Scientist: Which surface of the target, a PadR N-terminal domain-containing transcription regulator from Corynebacterium, does this antibody Fv cover?

The target sequence is: MTFPQPWIRAFMPTAVLRCLRDGPAHGYAIAQSLEALGFGRPKGGSLYPVLGKLEDAGFIEASWAPSESGPGRKTYAITTKGEAELADAHAMLDQLRASLLDAPTTRKDTK

The starting Fv is: VH: QVQLVQSGAEVKKPGASVKVSCKAFGYTFTRLRMHWVRQAPGQGLEWVGWIATDPIITNYAQKFQGRVTMTRDTSISTAYMELSRLRSDDTAVYYCARGRAGSGGLLIWGQGTMVTVSS VL: DIQMTQSPSSVSASVGDRVTIACRASESIVYYLNWYQQRPGKAPQLLIYAAYRLQSGVPSRFSGSGSGTDFTLTINSLQPEDFATYYCQQDIYSLATFGGGTKLEIK

Colleague: A mostly helical one. Numbering sequentially along each chain, the heavy chain covers target R18, R21, D22 and the loop at P24, while the light chain follows the helix from target E83 to D94. Both chains reach target R21 and E83. All structures and binding effects here come from a prediction model, with no laboratory measurement behind them.

Scientist: Each trial mutates the best design so far, the incumbent. What does light Y93H do?

Colleague: Predicted affinity decreases sharply. This CDR-L3 tyrosine rests against target A84 and A87, and with histidine no reliable complex emerges. A smaller, more polar ring may cover those alanines poorly.

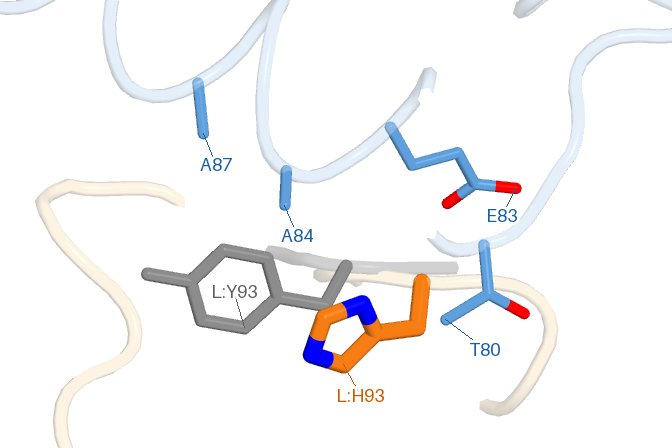
Light Y93H with target E83, A84 and A87, showing the old side chain in gray, the new in orange and target residues in blue. These views use one predicted model apiece and draw its polar contacts as dashes; the discussion ignores those that don't recur across predictions.

Scientist: And heavy G102L, in CDR-H3?

Colleague: The modelled interaction gets stronger, making this the incumbent. The backbone still hydrogen-bonds to target R18 and D22, while leucine reaches target C19 and L37, probably burying a hydrophobic patch that glycine leaves open. Light S94 also gains a hydrogen bond to target R21.

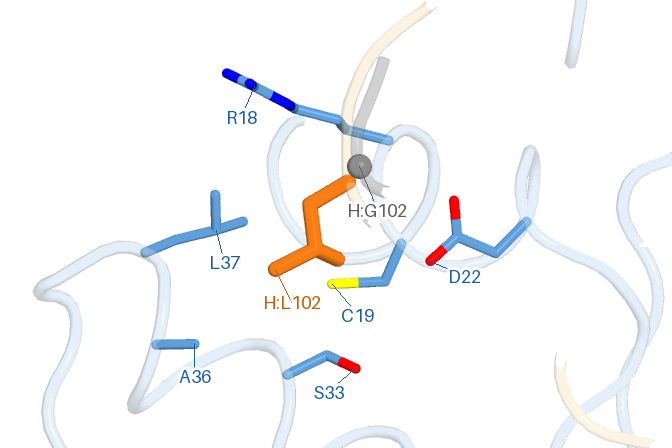
Heavy G102L with target R18, C19, D22 and L37.

Scientist: What about heavy T53I, L102G and S103G with light Y31E?

Colleague: That combination underperforms badly in silico. Heavy G103 adds a backbone hydrogen bond to target D22, but the leucine's hydrophobic contacts vanish and heavy I53 holds no lasting contact. Light E31 loses tyrosine's hydrogen bond to target D94 and may repel that acid. No single mutation can take the blame.

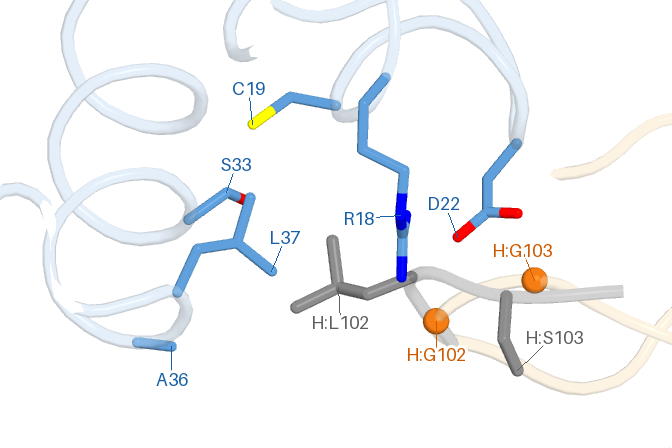
Heavy L102G and S103G with target C19, D22 and L37.

Scientist: How does heavy L32S fare?

Colleague: It is expected to hurt. This CDR-H1 leucine leans against target D22, which serine only grazes, so its bulk seems useful. Light Y93 also loses contact with target A87, and light S94 its bond to target R21.

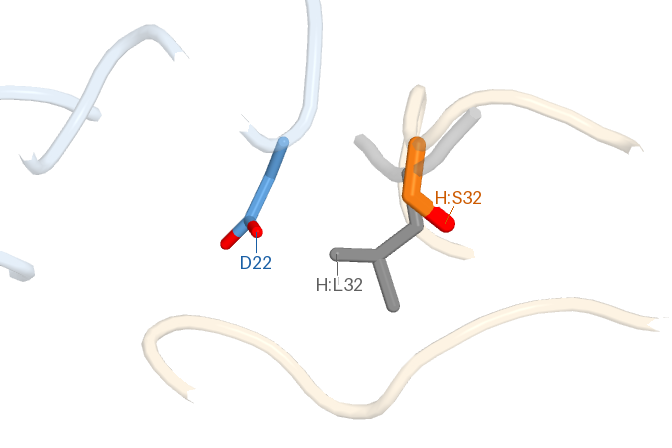
Heavy L32S beside target D22.

Scientist: And nearby, heavy T30Y?

Colleague: Predicted affinity is about unchanged, so the incumbent stays. Threonine merely brushes target P24, and tyrosine finds no stable partner, suggesting a peripheral position. The bond from light S94 to target R21 disappears without evident cost.

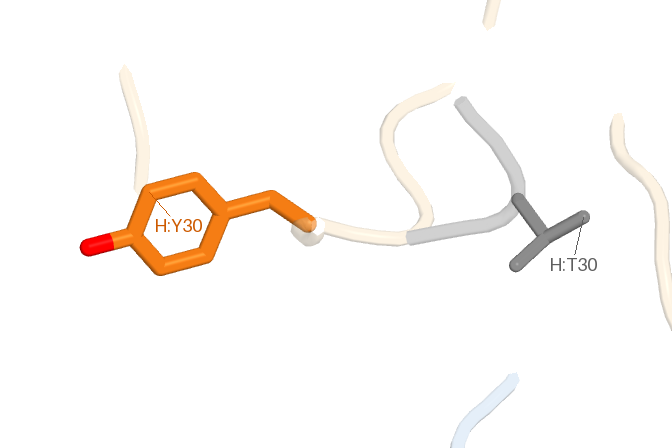
Heavy T30Y, with the old binder overlaid on the new pose and no target residue near enough to draw.

Scientist: What happens with heavy R33L?

Colleague: The modelled interaction gets much weaker. Arginine hydrogen-bonds to the backbone of target R21 and forms a salt bridge with target E83. Leucine's side chain can make no polar bonds, which may explain why the variant cannot be placed reliably.

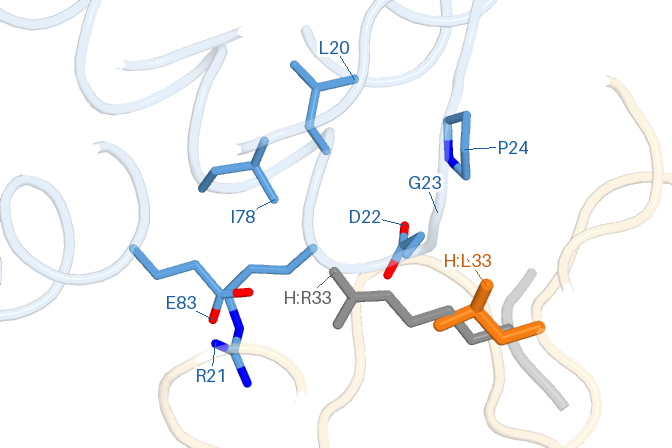
Heavy R33L with target R21, D22 and E83.

Scientist: And heavy L102K?

Colleague: It is expected to be a far weaker binder. Its placement is uncertain, but the leucine's hydrophobic partners, target C19 and L37, are presumably poor company for a charged group.

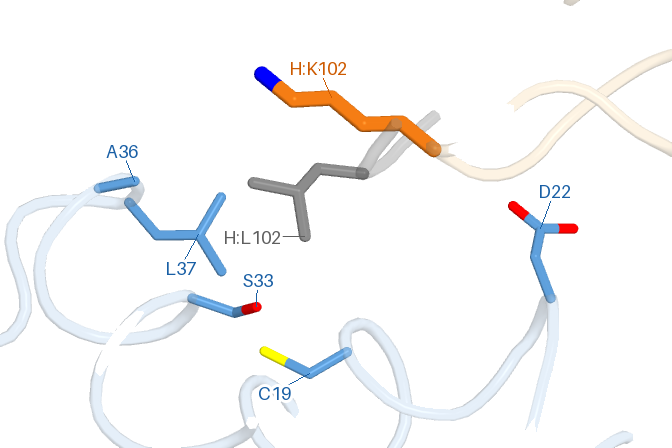
Heavy L102K near target C19, D22 and L37.

Scientist: In CDR-L1, what does light V30F do?

Colleague: Predicted affinity decreases steeply. Valine fits against target H90 and A91, whereas phenylalanine yields no dependable arrangement. Both are hydrophobic, so the likely problem is size or shape.

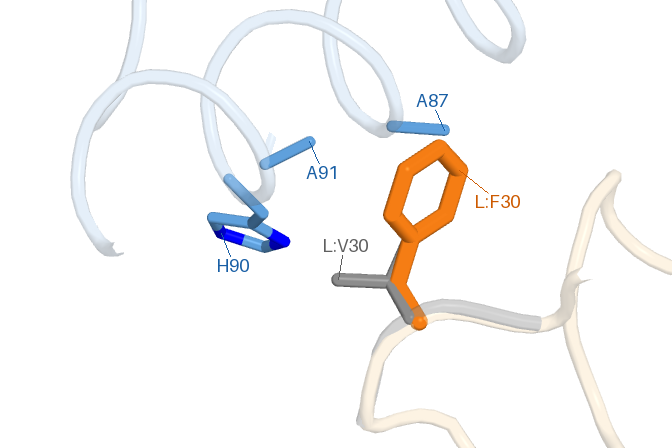
Light V30F overlaid on the earlier pose, with target A87, H90 and A91.

Scientist: What of heavy R31Y and I57G with light Y31F and Y93K?

Colleague: Together they are expected to hurt greatly, and the binding geometry becomes uncertain. The original heavy residues only skim the target, while light Y31 bonds to target D94 and light Y93 covers target E83, A84 and A87. Losing that cover is a plausible cause, though this trial cannot isolate it.

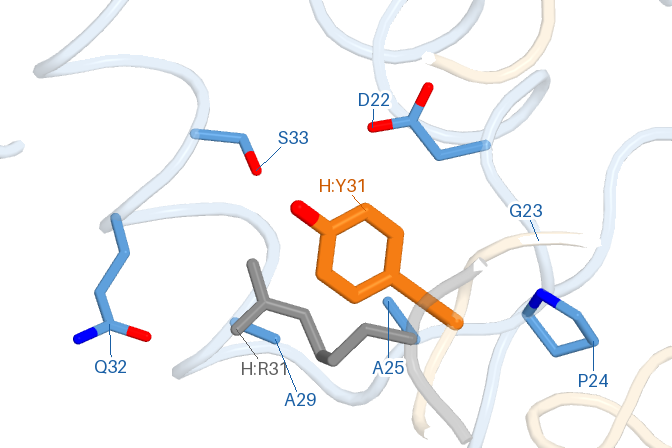
Heavy R31Y overlaid on the earlier pose, with target D22, G23, A29 and S33.

Scientist: And light Y32R?

Colleague: It underperforms severely in silico. Tyrosine lies against target R21, A87 and H90 and hydrogen-bonds to that histidine. Arginine gives no trustworthy complex, perhaps because it removes the ring and brings positive charge near target R21.

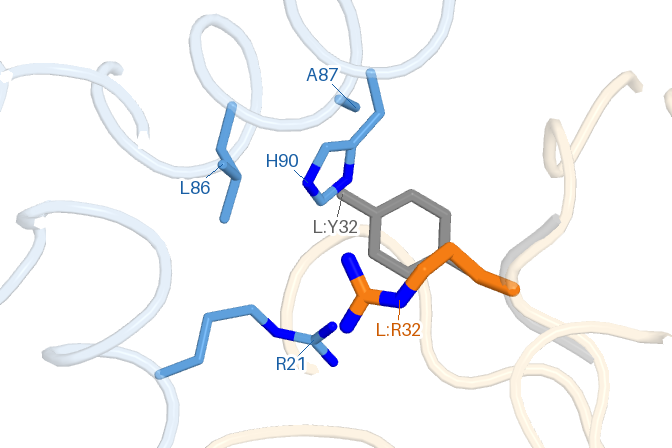
Light Y32R overlaid on the earlier pose, with target R21, A87 and H90.

Scientist: How about light Y93I?

Colleague: Predicted affinity decreases. Isoleucine gives up target A84 and A87 and hardly reaches target E83. Light S94 gains a backbone hydrogen bond to target E83 but loses its bond to target R21. Hydrophobicity alone apparently cannot replace tyrosine's reach.

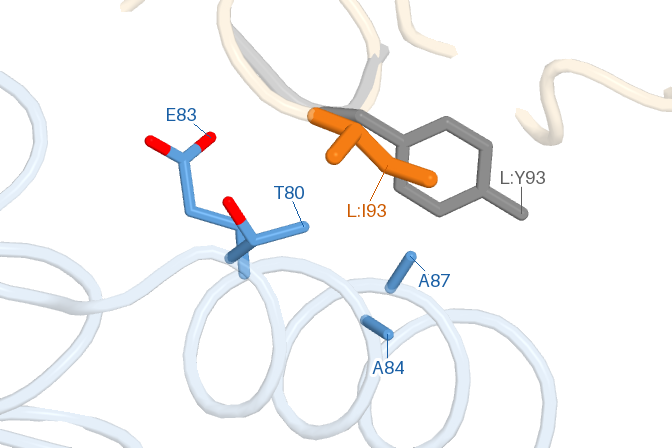
Light Y93I with target E83, A84 and A87.

Scientist: In the same loop, what comes of light D91R?

Colleague: The modelled interaction gets far weaker. The aspartate hydrogen-bonds through its backbone to target R21, and with arginine the Fv has no well-defined position. Replacing an acid with a bulky positive group beside that target arginine could cause repulsion, crowding or both.

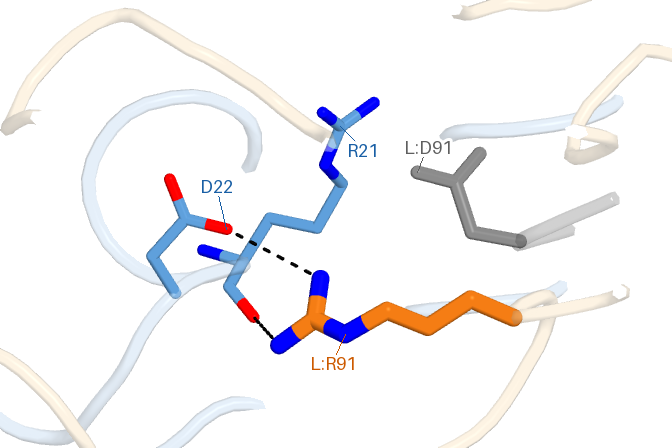
Light D91R with target R21 and D22.

Scientist: What does heavy R33K do?

Colleague: Predicted affinity increases, and this becomes the incumbent. Lysine keeps the hydrogen bonds to the backbone of target R21 and D22 and settles against target D22 and G23. The salt bridge to target E83 goes, as does light S94's bond to target R21, but so does the close approach of like charges at that arginine. Relieving repulsion while keeping a hydrogen-bond donor, which leucine's side chain lacks, may explain the gain.

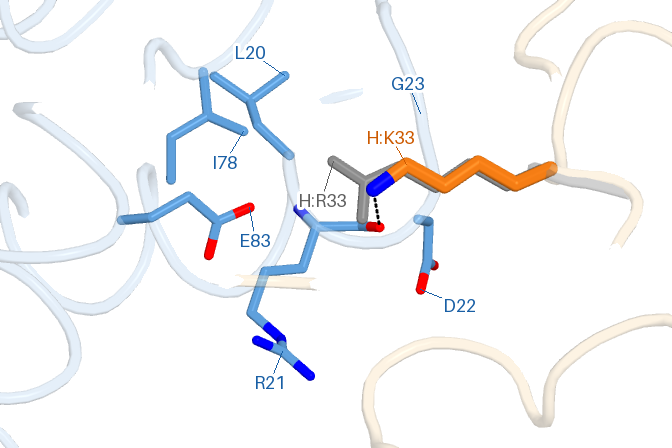
Heavy R33K with target R21, D22, G23 and E83.

Scientist: What about heavy D54N, A101R and G105A with light Y31F?

Colleague: The set outperforms the incumbent in silico and replaces it. Light Y31 only grazes target D94 by this point, whereas phenylalanine rests against target H90 and D94. In CDR-H2, heavy N54 adds faint contacts with target A65 and P66 to those with P24 and T75. Heavy R101 just brushes target D22, as alanine does, and heavy A105 has no lasting partner. Light S94 regains its bond to target R21. Better cover of the helix may contribute, but the credit cannot be divided among the mutations.

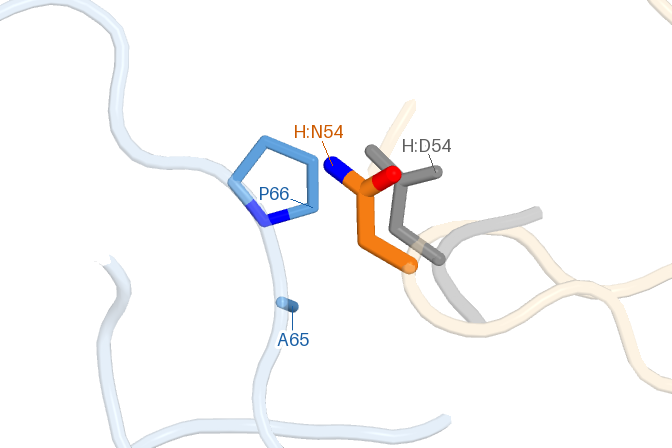
Heavy D54N with target A65 and P66.

Scientist: And heavy P55T, R100L and R101N with light Y32T?

Colleague: That variant is expected to be a much weaker binder, and its orientation is unresolved. In the incumbent, heavy P55 sits against target P24, light Y32 spans target R21, A87 and H90, and the two heavy arginines lie at the edge of target D22. Losing the tyrosine ring would fit the result for light Y32R, although the other mutations could matter too.

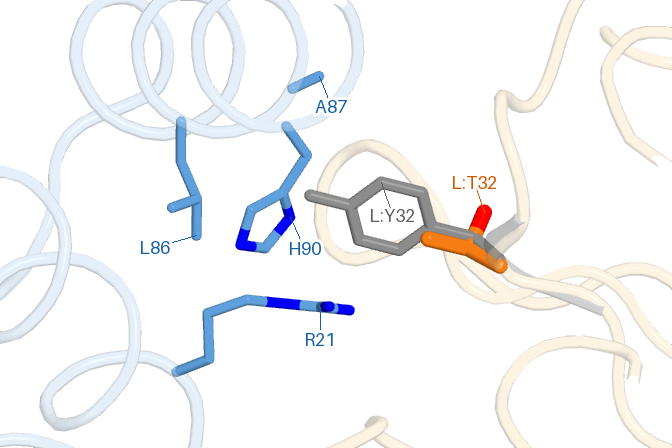
Light Y32T overlaid on the earlier pose, with target R21, A87 and H90.

Scientist: How do heavy L32A and R100Y with light D91L and S94G fare?

Colleague: They are expected to hurt badly, leaving no credible complex to inspect. They shorten heavy L32 and replace heavy R100 beside target D22, remove the light-chain acid near target R21, and take away the serine that bonds to target R21 and E83. Any of those losses could contribute.

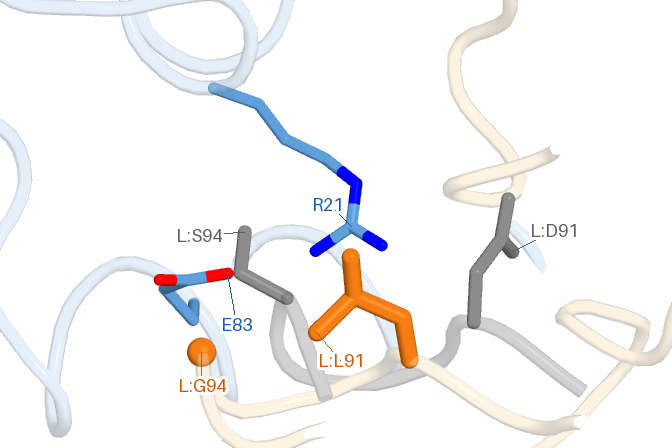
Light S94G and D91L with target R21 and E83.

Scientist: And light S94N?

Colleague: The modelled interaction gets weaker. Serine hydrogen-bonds to both target R21 and E83, while asparagine only leans on E83. The larger amide probably cannot adopt the geometry of the small hydroxyl.

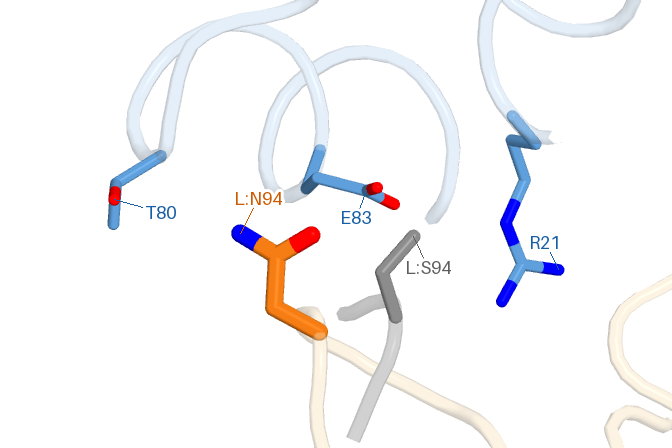
Light S94N with target R21, T80 and E83.

Scientist: Which design is best overall?

Colleague: The one carrying heavy R33K, D54N, A101R, G102L and G105A with light Y31F. It is expected to be a far stronger binder than the starting Fv. Its interface is predicted with confidence and also includes a hydrogen bond from heavy R31 to target Q32.

Its sequence is: VH: QVQLVQSGAEVKKPGASVKVSCKAFGYTFTRLKMHWVRQAPGQGLEWVGWIATNPIITNYAQKFQGRVTMTRDTSISTAYMELSRLRSDDTAVYYCARGRRLSGALLIWGQGTMVTVSS VL: DIQMTQSPSSVSASVGDRVTIACRASESIVFYLNWYQQRPGKAPQLLIYAAYRLQSGVPSRFSGSGSGTDFTLTINSLQPEDFATYYCQQDIYSLATFGGGTKLEIK

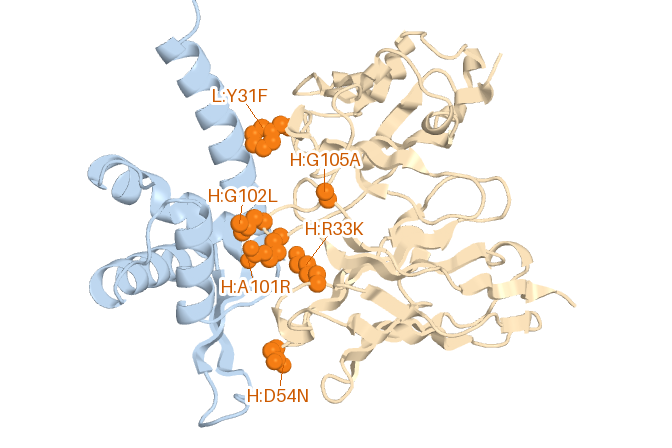
The whole final complex, with the target in pale blue, the binder in pale orange and the side chains that differ from the start as orange spheres.

Scientist: So what does this target want from a binder?

Colleague: On the heavy chain, the predictions favor a hydrophobic side chain such as leucine at 102, covering target C19 and L37 while its backbone bonds to target R18 and D22. They favor leucine at heavy 32, against target D22, and lysine at heavy 33, which bonds to the backbone of target R21 without bringing like charges close. Heavy 30 appears more tolerant.

On the light chain, they favor compact valine at 30 and tyrosines at 32 and 93, covering the target helix from E83 to A91. Phenylalanine at light 31 extends that cover to target D94, though its own effect is never isolated. Light D91 and S94 suit the polar spot formed by target R21 and E83.

The predictions argue against charge at the hydrophobic patch, a nonpolar side chain at heavy 33, new arginines near target R21, extra bulk at light 30 or 94, and giving up the tyrosine at light 32 or 93.